Q: A lysine on one strand of the target, the BRCT domain of Saccharomyces cerevisiae replication factor C subunit 1, lies against the light-chain loops of this antibody Fv.

The target: GKPNCLLGLTIVFTGVLPTLERGASEALAKRYGARVTKSISSKTSVVVLGDEAGPKKLEKIKQLKIKAIDEEGFKQLIAGMPAEGGDGEAA

The starting antibody: VH: QVQLVQSGAEVKKPGASVKVSCKASGYTFTDYFINWVRQAPRQGLEWMGMIVPDEGRARYAQKFKDRVTMTRDTSTSTVYMELSSLRSEDTAVYYCARDNGGGGNRGDLDYWGQGTLVTVSS VL: DIVMTQTPLSLSVTPGQPASISCRSSESLSDLTGNNYLYWYLHKPGQPPQLLIYLASNRASGVPDRFSGSGSGTDFTLKISRVEAEDVGVYYCMQNFLPRPTFGGGTKVEIK

Structure prediction before any mutation:
């Protein structure tokens, strides 16, 4: 992915993702410039949903009409992202 | 009443910079994002980037990332877009537009400024 | 980036007749909750763009009910049931599903 391609975005991860561990997914988002928060609010840009996300969080996502994508959508959002551990394109 | 009021038209030479302001009123400035969109003559609308006024963080379209800077002043509820190294193809009307940031009643780019004509000519 | 393709490029419409504008995206605009992140704007001469439709089918505040949006996924339509003189301008679709918005090329609507 391009350096800072997620800059300006506030992302929440919730539930269990198929391949990315929570810490890895959050670190990846931060590497590309996103702000990562635990709570969903009106300032949340996108939620990356995994399995077993709590019903109160799902209700809040729908109430606030926040974009909800899966792990594959998150990876596609970054576009061109190295598979893992990469420095990004700026190196 | 939501209003976005932009600074006036500018005439610039190639290689110069321009800084356009957009003053917001009628809503809580830090609750919404501001996008910048331009329209060159006989062209469509082109997204340039956006700023999160609460944080002062900005995200730029790849095309402009090396030439554009977006900033804000929360005390005056004003955002700024500065475009450097101007070329003739940068002649366009530049708009600021309010964005809900993905939540709420969710009309993105729901209110727009009146536009600022920037003319780049030698 | 998601490419937005609008058709037609222009329409010349007799007042009182319907008009229909198509917008197609290169990727699905649907999220996991069923919302489609597709927006319609009208850019009248001498005015800034005006939001007409958000999330594919919701009319923005103050927009007359002769405007309606429909579609999902990659195919979207804006319909004007009876075109009025004040509806003249260029109509744009926009997607805001990916991290950056992109616009369709526009459809100019004129009265003949």
């Amino acid at each position: 992915g391009k350096p800072n391609c997620l800059l300006g975005l506030t992302i929440v991860f919730t539930g269990v993702l198929p391949t990315l561990e929570r810490g890895a997914s959050e670190a990846l988002a931060k590497r590309y410039g996103a702000r990562v928060t635990k709570s969903i609010s009106s300032k949340t840009s996108v939620v990356v949903l995994g399995d077993e996300a709590g019903p109160k969080k799902l209700e809040k996502i729908k109430q606030l009409k926040i974009k909800a994508i899966d792990e594959e959508g998150f990876k596609q959002l970054i576009a061109g992202m190295p598979a893992e551990g990469g420095d990004g394109e700026a190196a | 009443q939501v209003q976005l009021v932009q600074s006036g038209a500018e005439v610039k030479k190639p290689g110069a910079s321009v800084k356009v302001s957009c003053k917001a009123s009628g809503y809580t400035f830090t609750d919404y994002f501001i996008n910048w969109v331009r329209q060159a003559p006989r062209q469509g609308l082109e997204w340039m980037g956006m700023i999160v006024p609460d944080e002062g963080r900005a995200r730029y379209a790849q095309k402009f990332k090396d030439r554009v800077t977006m900033t804000r002043d929360t005390s005056t509820s004003t955002v700024y877009m500065e475009l450097s190294s101007l070329r003739s193809e940068d002649t366009a009307v530049y708009y600021c537009a309010r964005d809900n940031g993905g939540g709420g009643n969710r009309g993105d780019l729901d209110y727009w400024g009146q536009g600022t004509l920037v003319t780049v000519s030698s | 980036d998601i490419v937005m393709t609008q058709t037609p490029l222009s329409l010349s419409v007799t007042p009182g007749q319907p008009a229909s504008i198509s917008c197609r995206s290169s990727e699905s605009l649907s999220d996991l909750t069923g919302n489609n992140y597709l927006y319609w704007y009208l850019h009248k001469p001498g005015q800034p763009p005006q939001l007409l439709i958000y999330l594919a089918s919701n009319r923005a505040s103050g927009v007359p009910d002769r405007f309606s949006g429909s579609g999902s996924g990659t195919d979207f339509t804006l319909k004007i049931s009876r075109v009025e003189a004040e509806d003249v301008g260029v109509y744009y679709c926009m997607q805001n599903f990916l991290p950056r918005p992109t616009f369709g090329g526009g459809t100019k609507v004129e009265i003949k």

How should I read the trials?

A: Every structure and outcome here is computed, not measured. Antibody residues carry HC or LC, for heavy or light chain, and the others are the target's, like that lysine, K67. Numbering is sequential along each chain. Each trial modifies the reference, the best design so far, and is compared with it.

Q: What does HC D54E+E55D+R57E do in CDR-H2?

A: Of these, only HC R57 has a steady partner, L7. The trial scores level with the reference. In a shifted pose, HC E57 still meets L7, while HC E54 and HC D55 form salt bridges with K43 and R35. Shedding water may cost what those pairs gain.

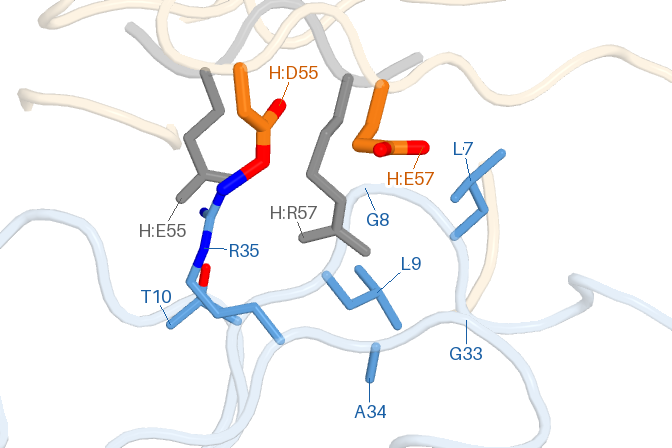
HC R57E+E55D near L7 and R35, with old side chains gray, new ones orange and target residues blue. Throughout, dashed lines are the polar contacts of just the one model drawn; some don't hold up in repeat predictions, and the text doesn't count them.

Q: And HC E55I+G102E+R106Q?

A: HC G102 in CDR-H3 grazes S45, and the others lack steady contacts. Predicted affinity is about unchanged. The pose moves, HC I55 meets L7 and HC E102 pairs with K43, another salt bridge without evident benefit.

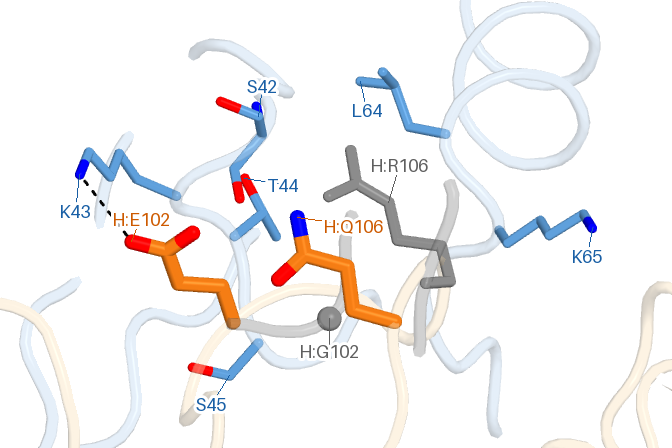
HC G102E+R106Q near K43, S45 and K65.

Q: What about LC Y37W in CDR-L1?

A: The tyrosine lies against K67 and hydrogen-bonds to its backbone. Tryptophan ranks better and enters the reference. The bond is lost, but the ring covers I66 and K67, and a shifted pose brings LC T33 to I61 and LC L55 to K65. Broader packing probably outweighs the loss.

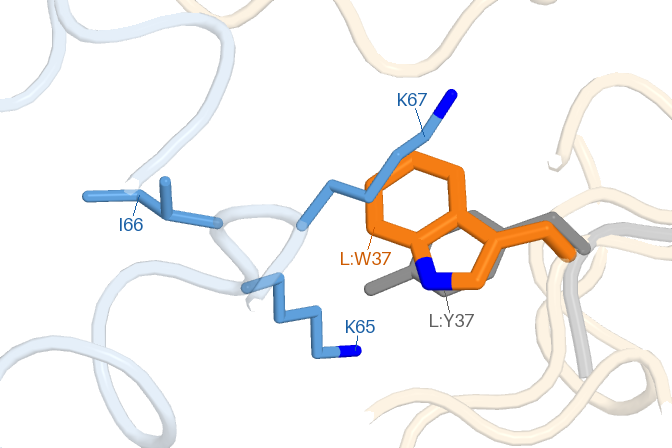
LC Y37W beside K65, I66 and K67.

Q: How does HC F33N+G102D+N105G fare?

A: HC F33 in CDR-H1 rests on G8, HC G102 skims S45, and HC N105 has no steady partner. The set is predicted to be harmless but is not kept. HC D102 engages K43 and the T44 backbone while HC N33 leaves G8, possibly an even trade.

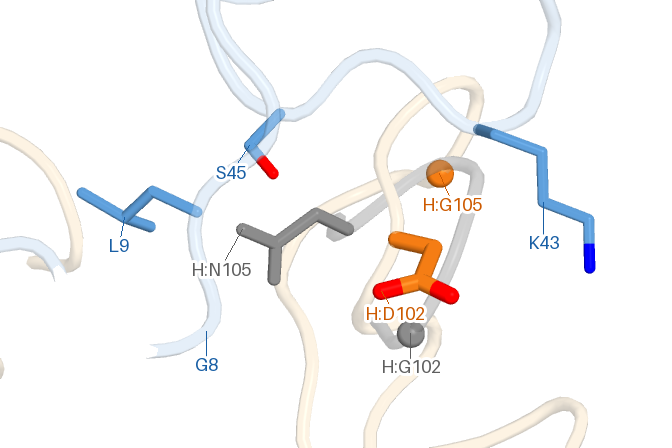
HC G102D+N105G near G8, K43 and S45.

Q: What happens with LC N35E?

A: This CDR-L1 asparagine brushes K65 and I66. The ranking hardly moves. The pose shifts and glutamate forms a salt bridge with K65, again suggesting that charge pairing adds little here.

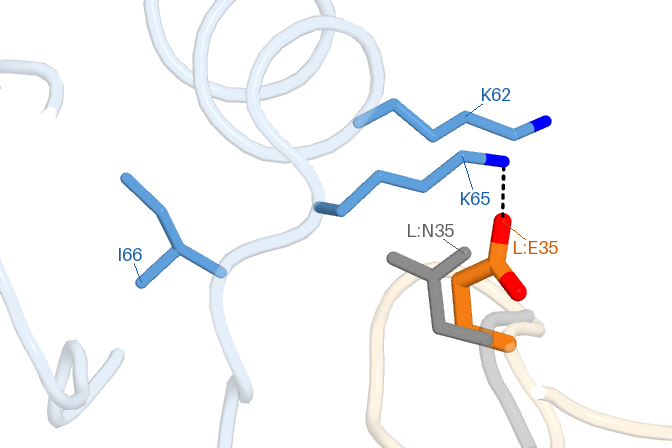
LC N35E near K62, K65 and I66.

Q: And HC R57K+G102D + LC P101L?

A: HC R57 touches L7 and hydrogen-bonds to N4, HC G102 grazes S45, and LC P101 in CDR-L3 has no steady contact. Predicted affinity increases, and all three join the reference. HC K57 keeps L7, HC D102 skims S42 and K43, and LC L101 stays off the target. Nearby, LC P99 gains L77 and LC E27 bonds to Q76. CDR-L3 may settle better, but no substitution can be credited alone.

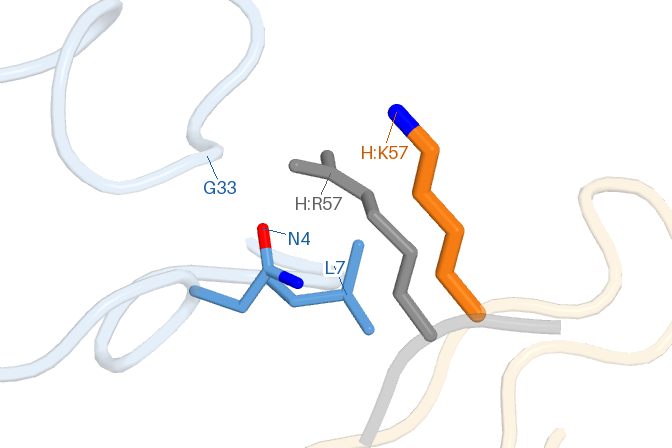
HC R57K near N4, L7 and G33.

Q: What comes of HC F33N+D54E+N105G?

A: Only HC F33 has a firm contact, with G8. The design ranks alongside the reference. That contact weakens while CDR-H3 gains backbone bonds to T44 and K65, perhaps compensating.

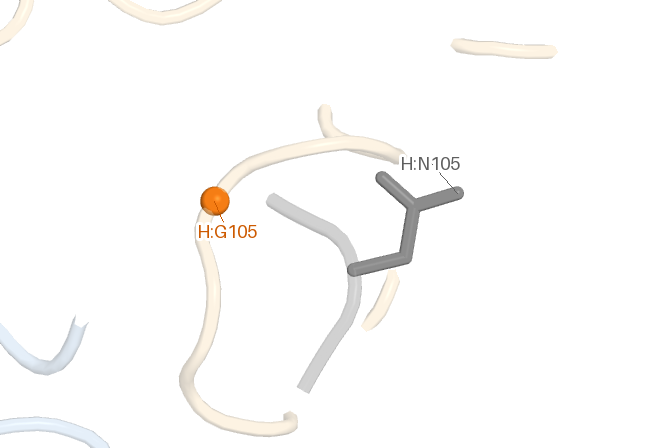
HC N105G, with the old binder laid onto the new pose and no target residue close enough to draw.

Q: And HC Y32H+F33N+D54E?

A: Again, only HC F33 steadily touches the target, at G8. The predicted effect is neutral. HC N33 just brushes G8 and the other two remain unengaged, so these side chains seem to contribute little.

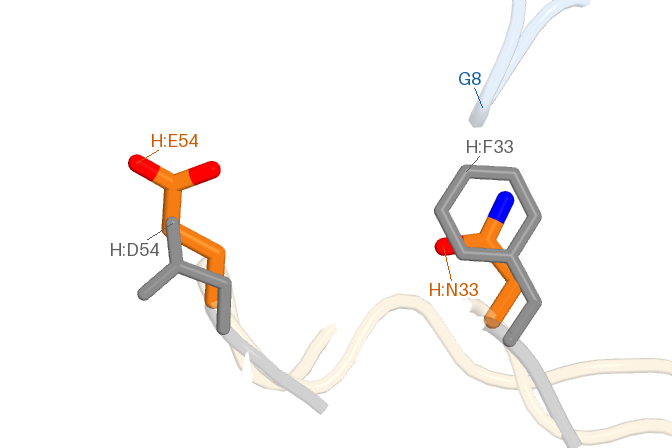
HC F33N+D54E near G8.

Q: What about HC F33N+R106Q + LC R100S?

A: HC F33 meets G8 and HC R106 meets K65. LC R100 in CDR-L3 touches A79 and hydrogen-bonds to the backbones of Q76 and L77. The trial scores below the reference. HC N33 grazes G8, HC Q106 reaches G8 and S45, and LC S100 loses contact. Serine's short reach is a plausible cause, since the other substitutions also appear in neutral trials.

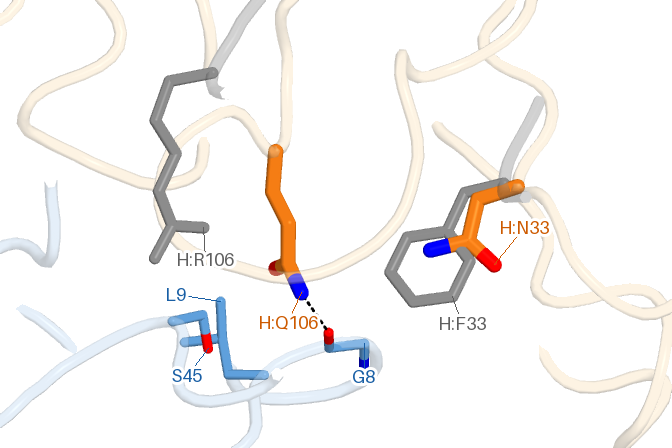
HC R106Q+F33N near G8, L9 and S45, with the old binder laid onto the new pose.

Q: And HC R106S + LC T33D+R100S?

A: The arginines start with those same contacts, and LC T33 rests against K62. This is predicted to be harmful. HC S106 only skims G8, LC D33 only brushes K62 and its surroundings, and LC S100 is detached. Both this trial and the previous one remove both arginines, so neither loss is isolated.

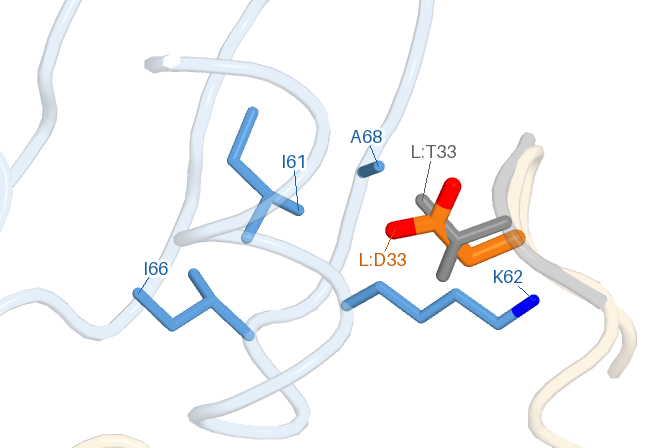
LC T33D near I61, K62, I66 and A68.

Q: What does HC R59L do?

A: This CDR-H2 arginine lies against C5 and hydrogen-bonds to the L7 backbone. Predicted affinity decreases sharply. Leucine makes only glancing contact with N4, C5, L7 and M81. It is shorter and its side chain cannot donate a hydrogen bond, which likely explains the drop.

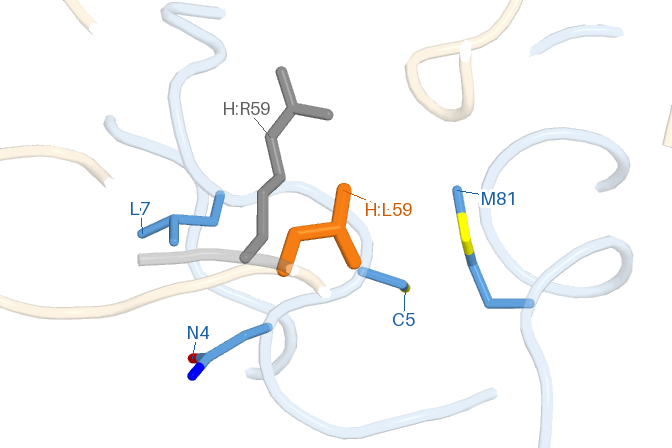
HC R59L near N4, C5, L7 and M81.

Q: How about HC G104M + LC F97N+L98T?

A: HC G104 grazes S42 and L64. In CDR-L3, LC F97 touches I69 and bonds through its backbone to K67, while LC L98 covers Q76 and L77. The result is far inferior by the score. In a shifted pose, HC M104 lies against L9, V46, K67 and L77. LC N97 bonds to K67 but leaves I69, LC T98 disengages, and LC N96 loses its K67 bond. Methionine may displace CDR-L3, or the polar replacements may suit this hydrophobic patch poorly.

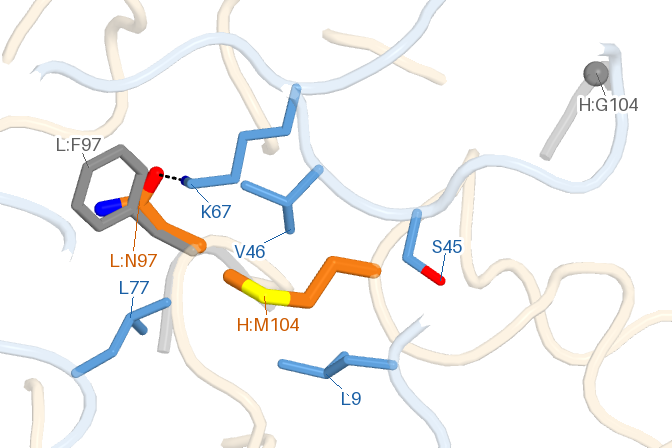
HC G104M + LC F97N near L9, V46, K67 and L77, with the old binder laid onto the new pose.

Q: And HC N105G alone?

A: The asparagine has no steady partner. The design scores about the same. Glycine brushes K65 and its neighbours gain backbone bonds to T44, S45 and L64, perhaps offset by the cost of ordering a more flexible loop.

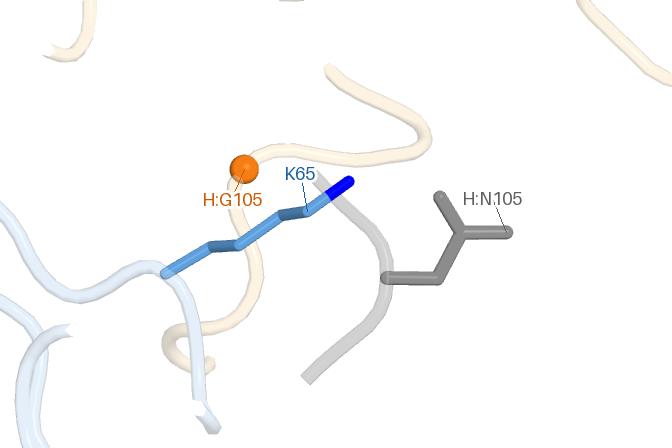
HC N105G near K65, with the old binder laid onto the new pose.

Q: What happens with HC R59Q?

A: The arginine holds C5 and the L7 backbone. Glutamine ranks far worse. It bonds to the backbones of N4 and C5 instead. Like leucine, it lacks the L7 bond, suggesting that arginine's reach or charge matters beyond mere polarity.

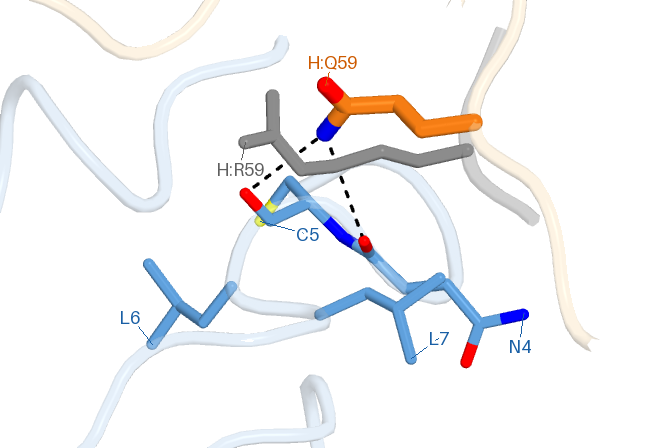
HC R59Q near N4, C5 and L7.

Q: And HC F33N+D99P+N105G?

A: HC F33 rests on G8, and neither CDR-H3 residue has a steady contact. This scores slightly above the reference and replaces it. HC N33 hydrogen-bonds to the G8 backbone, HC G105 skims K65, and HC P99 stays off the target. Proline may help shape the loop, but it is not tested alone.

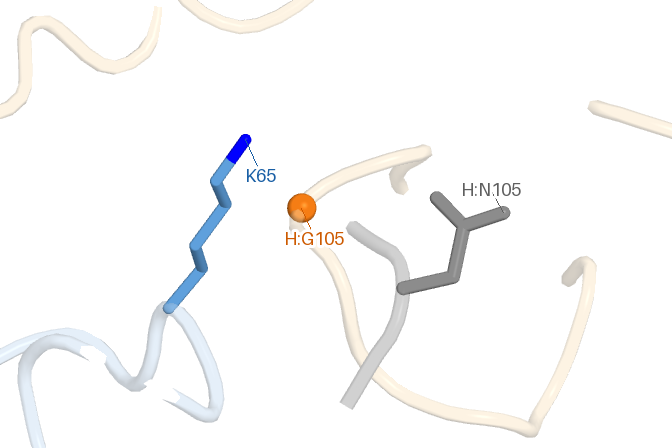
HC N105G beside K65, with the old binder laid onto the new pose.

Q: What about HC V52H + LC N35L+F97R?

A: HC V52 touches L7, LC N35 brushes K65, and the LC F97 backbone bonds to K67. The set is predicted to be very harmful. The pose changes, and although LC L35 meets K65, HC H52 leaves L7, LC R97 scarcely reaches K67, and LC D31 loses its packing against K67 and A68. Repulsion between arginine and K67 could contribute, as could the lost valine contact.

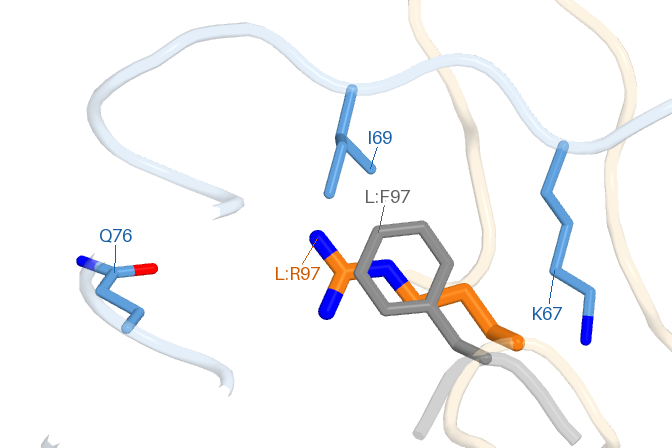
LC F97R near K67, I69 and Q76.

Q: And LC N96D?

A: This CDR-L3 asparagine bonds to K67 through its backbone. Predicted affinity stays about level. The bond survives a pose shift, probably because it does not depend on the side chain.

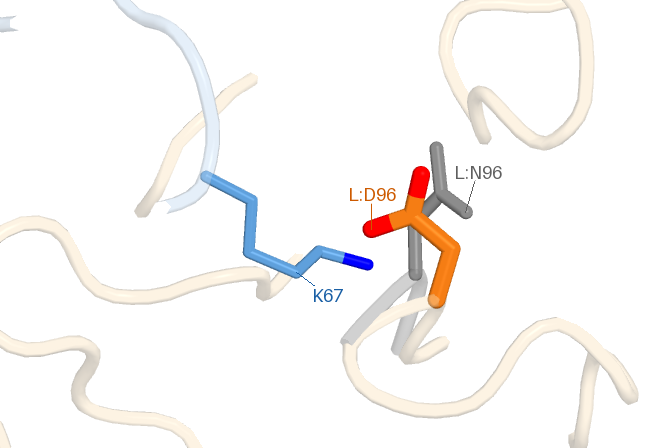
LC N96D beside K67.

Q: Which design is best overall?

A: The one carrying HC F33N+R57K+D99P+G102D+N105G + LC Y37W+P101L, which ranks far better than the start.

Its sequence: VH: QVQLVQSGAEVKKPGASVKVSCKASGYTFTDYNINWVRQAPRQGLEWMGMIVPDEGKARYAQKFKDRVTMTRDTSTSTVYMELSSLRSEDTAVYYCARPNGDGGGRGDLDYWGQGTLVTVSS VL: DIVMTQTPLSLSVTPGQPASISCRSSESLSDLTGNNWLYWYLHKPGQPPQLLIYLASNRASGVPDRFSGSGSGTDFTLKISRVEAEDVGVYYCMQNFLPRLTFGGGTKVEIK

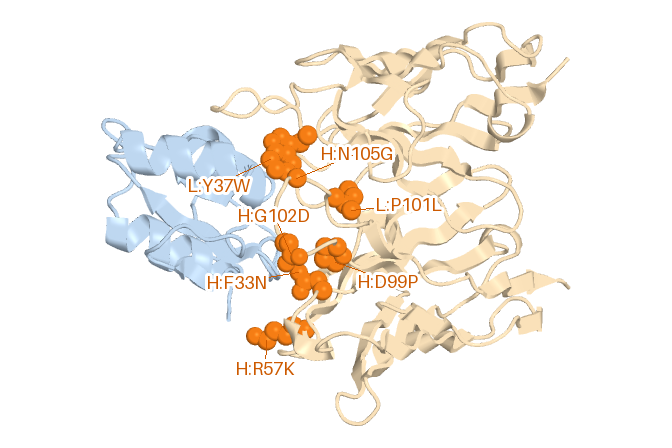
The final complex, with the target pale blue, the binder pale orange and side chains that differ from the start as orange spheres.

Q: What does this target want from a binder?

A: The predictions favor packing and backbone hydrogen bonds around K67 and L7. Near K67, that means a large aromatic at LC 37, with LC D31 and LC L32 bonding to the A68 backbone and that leucine against L49 and I69. The backbones of LC N96 and LC F97 hold K67 itself. Near L7, the clearest preference is arginine at HC 59. Combined trials suggest, less firmly, keeping hydrophobic side chains at HC 52, LC 97 and LC 98, and arginine at LC 100.

The predictions give little reason to add acids just to pair with R35, K43 or K65. They argue against replacing HC R59 and, more tentatively, against bulk at HC 104 or polar side chains where CDR-L3 meets I69 and L77.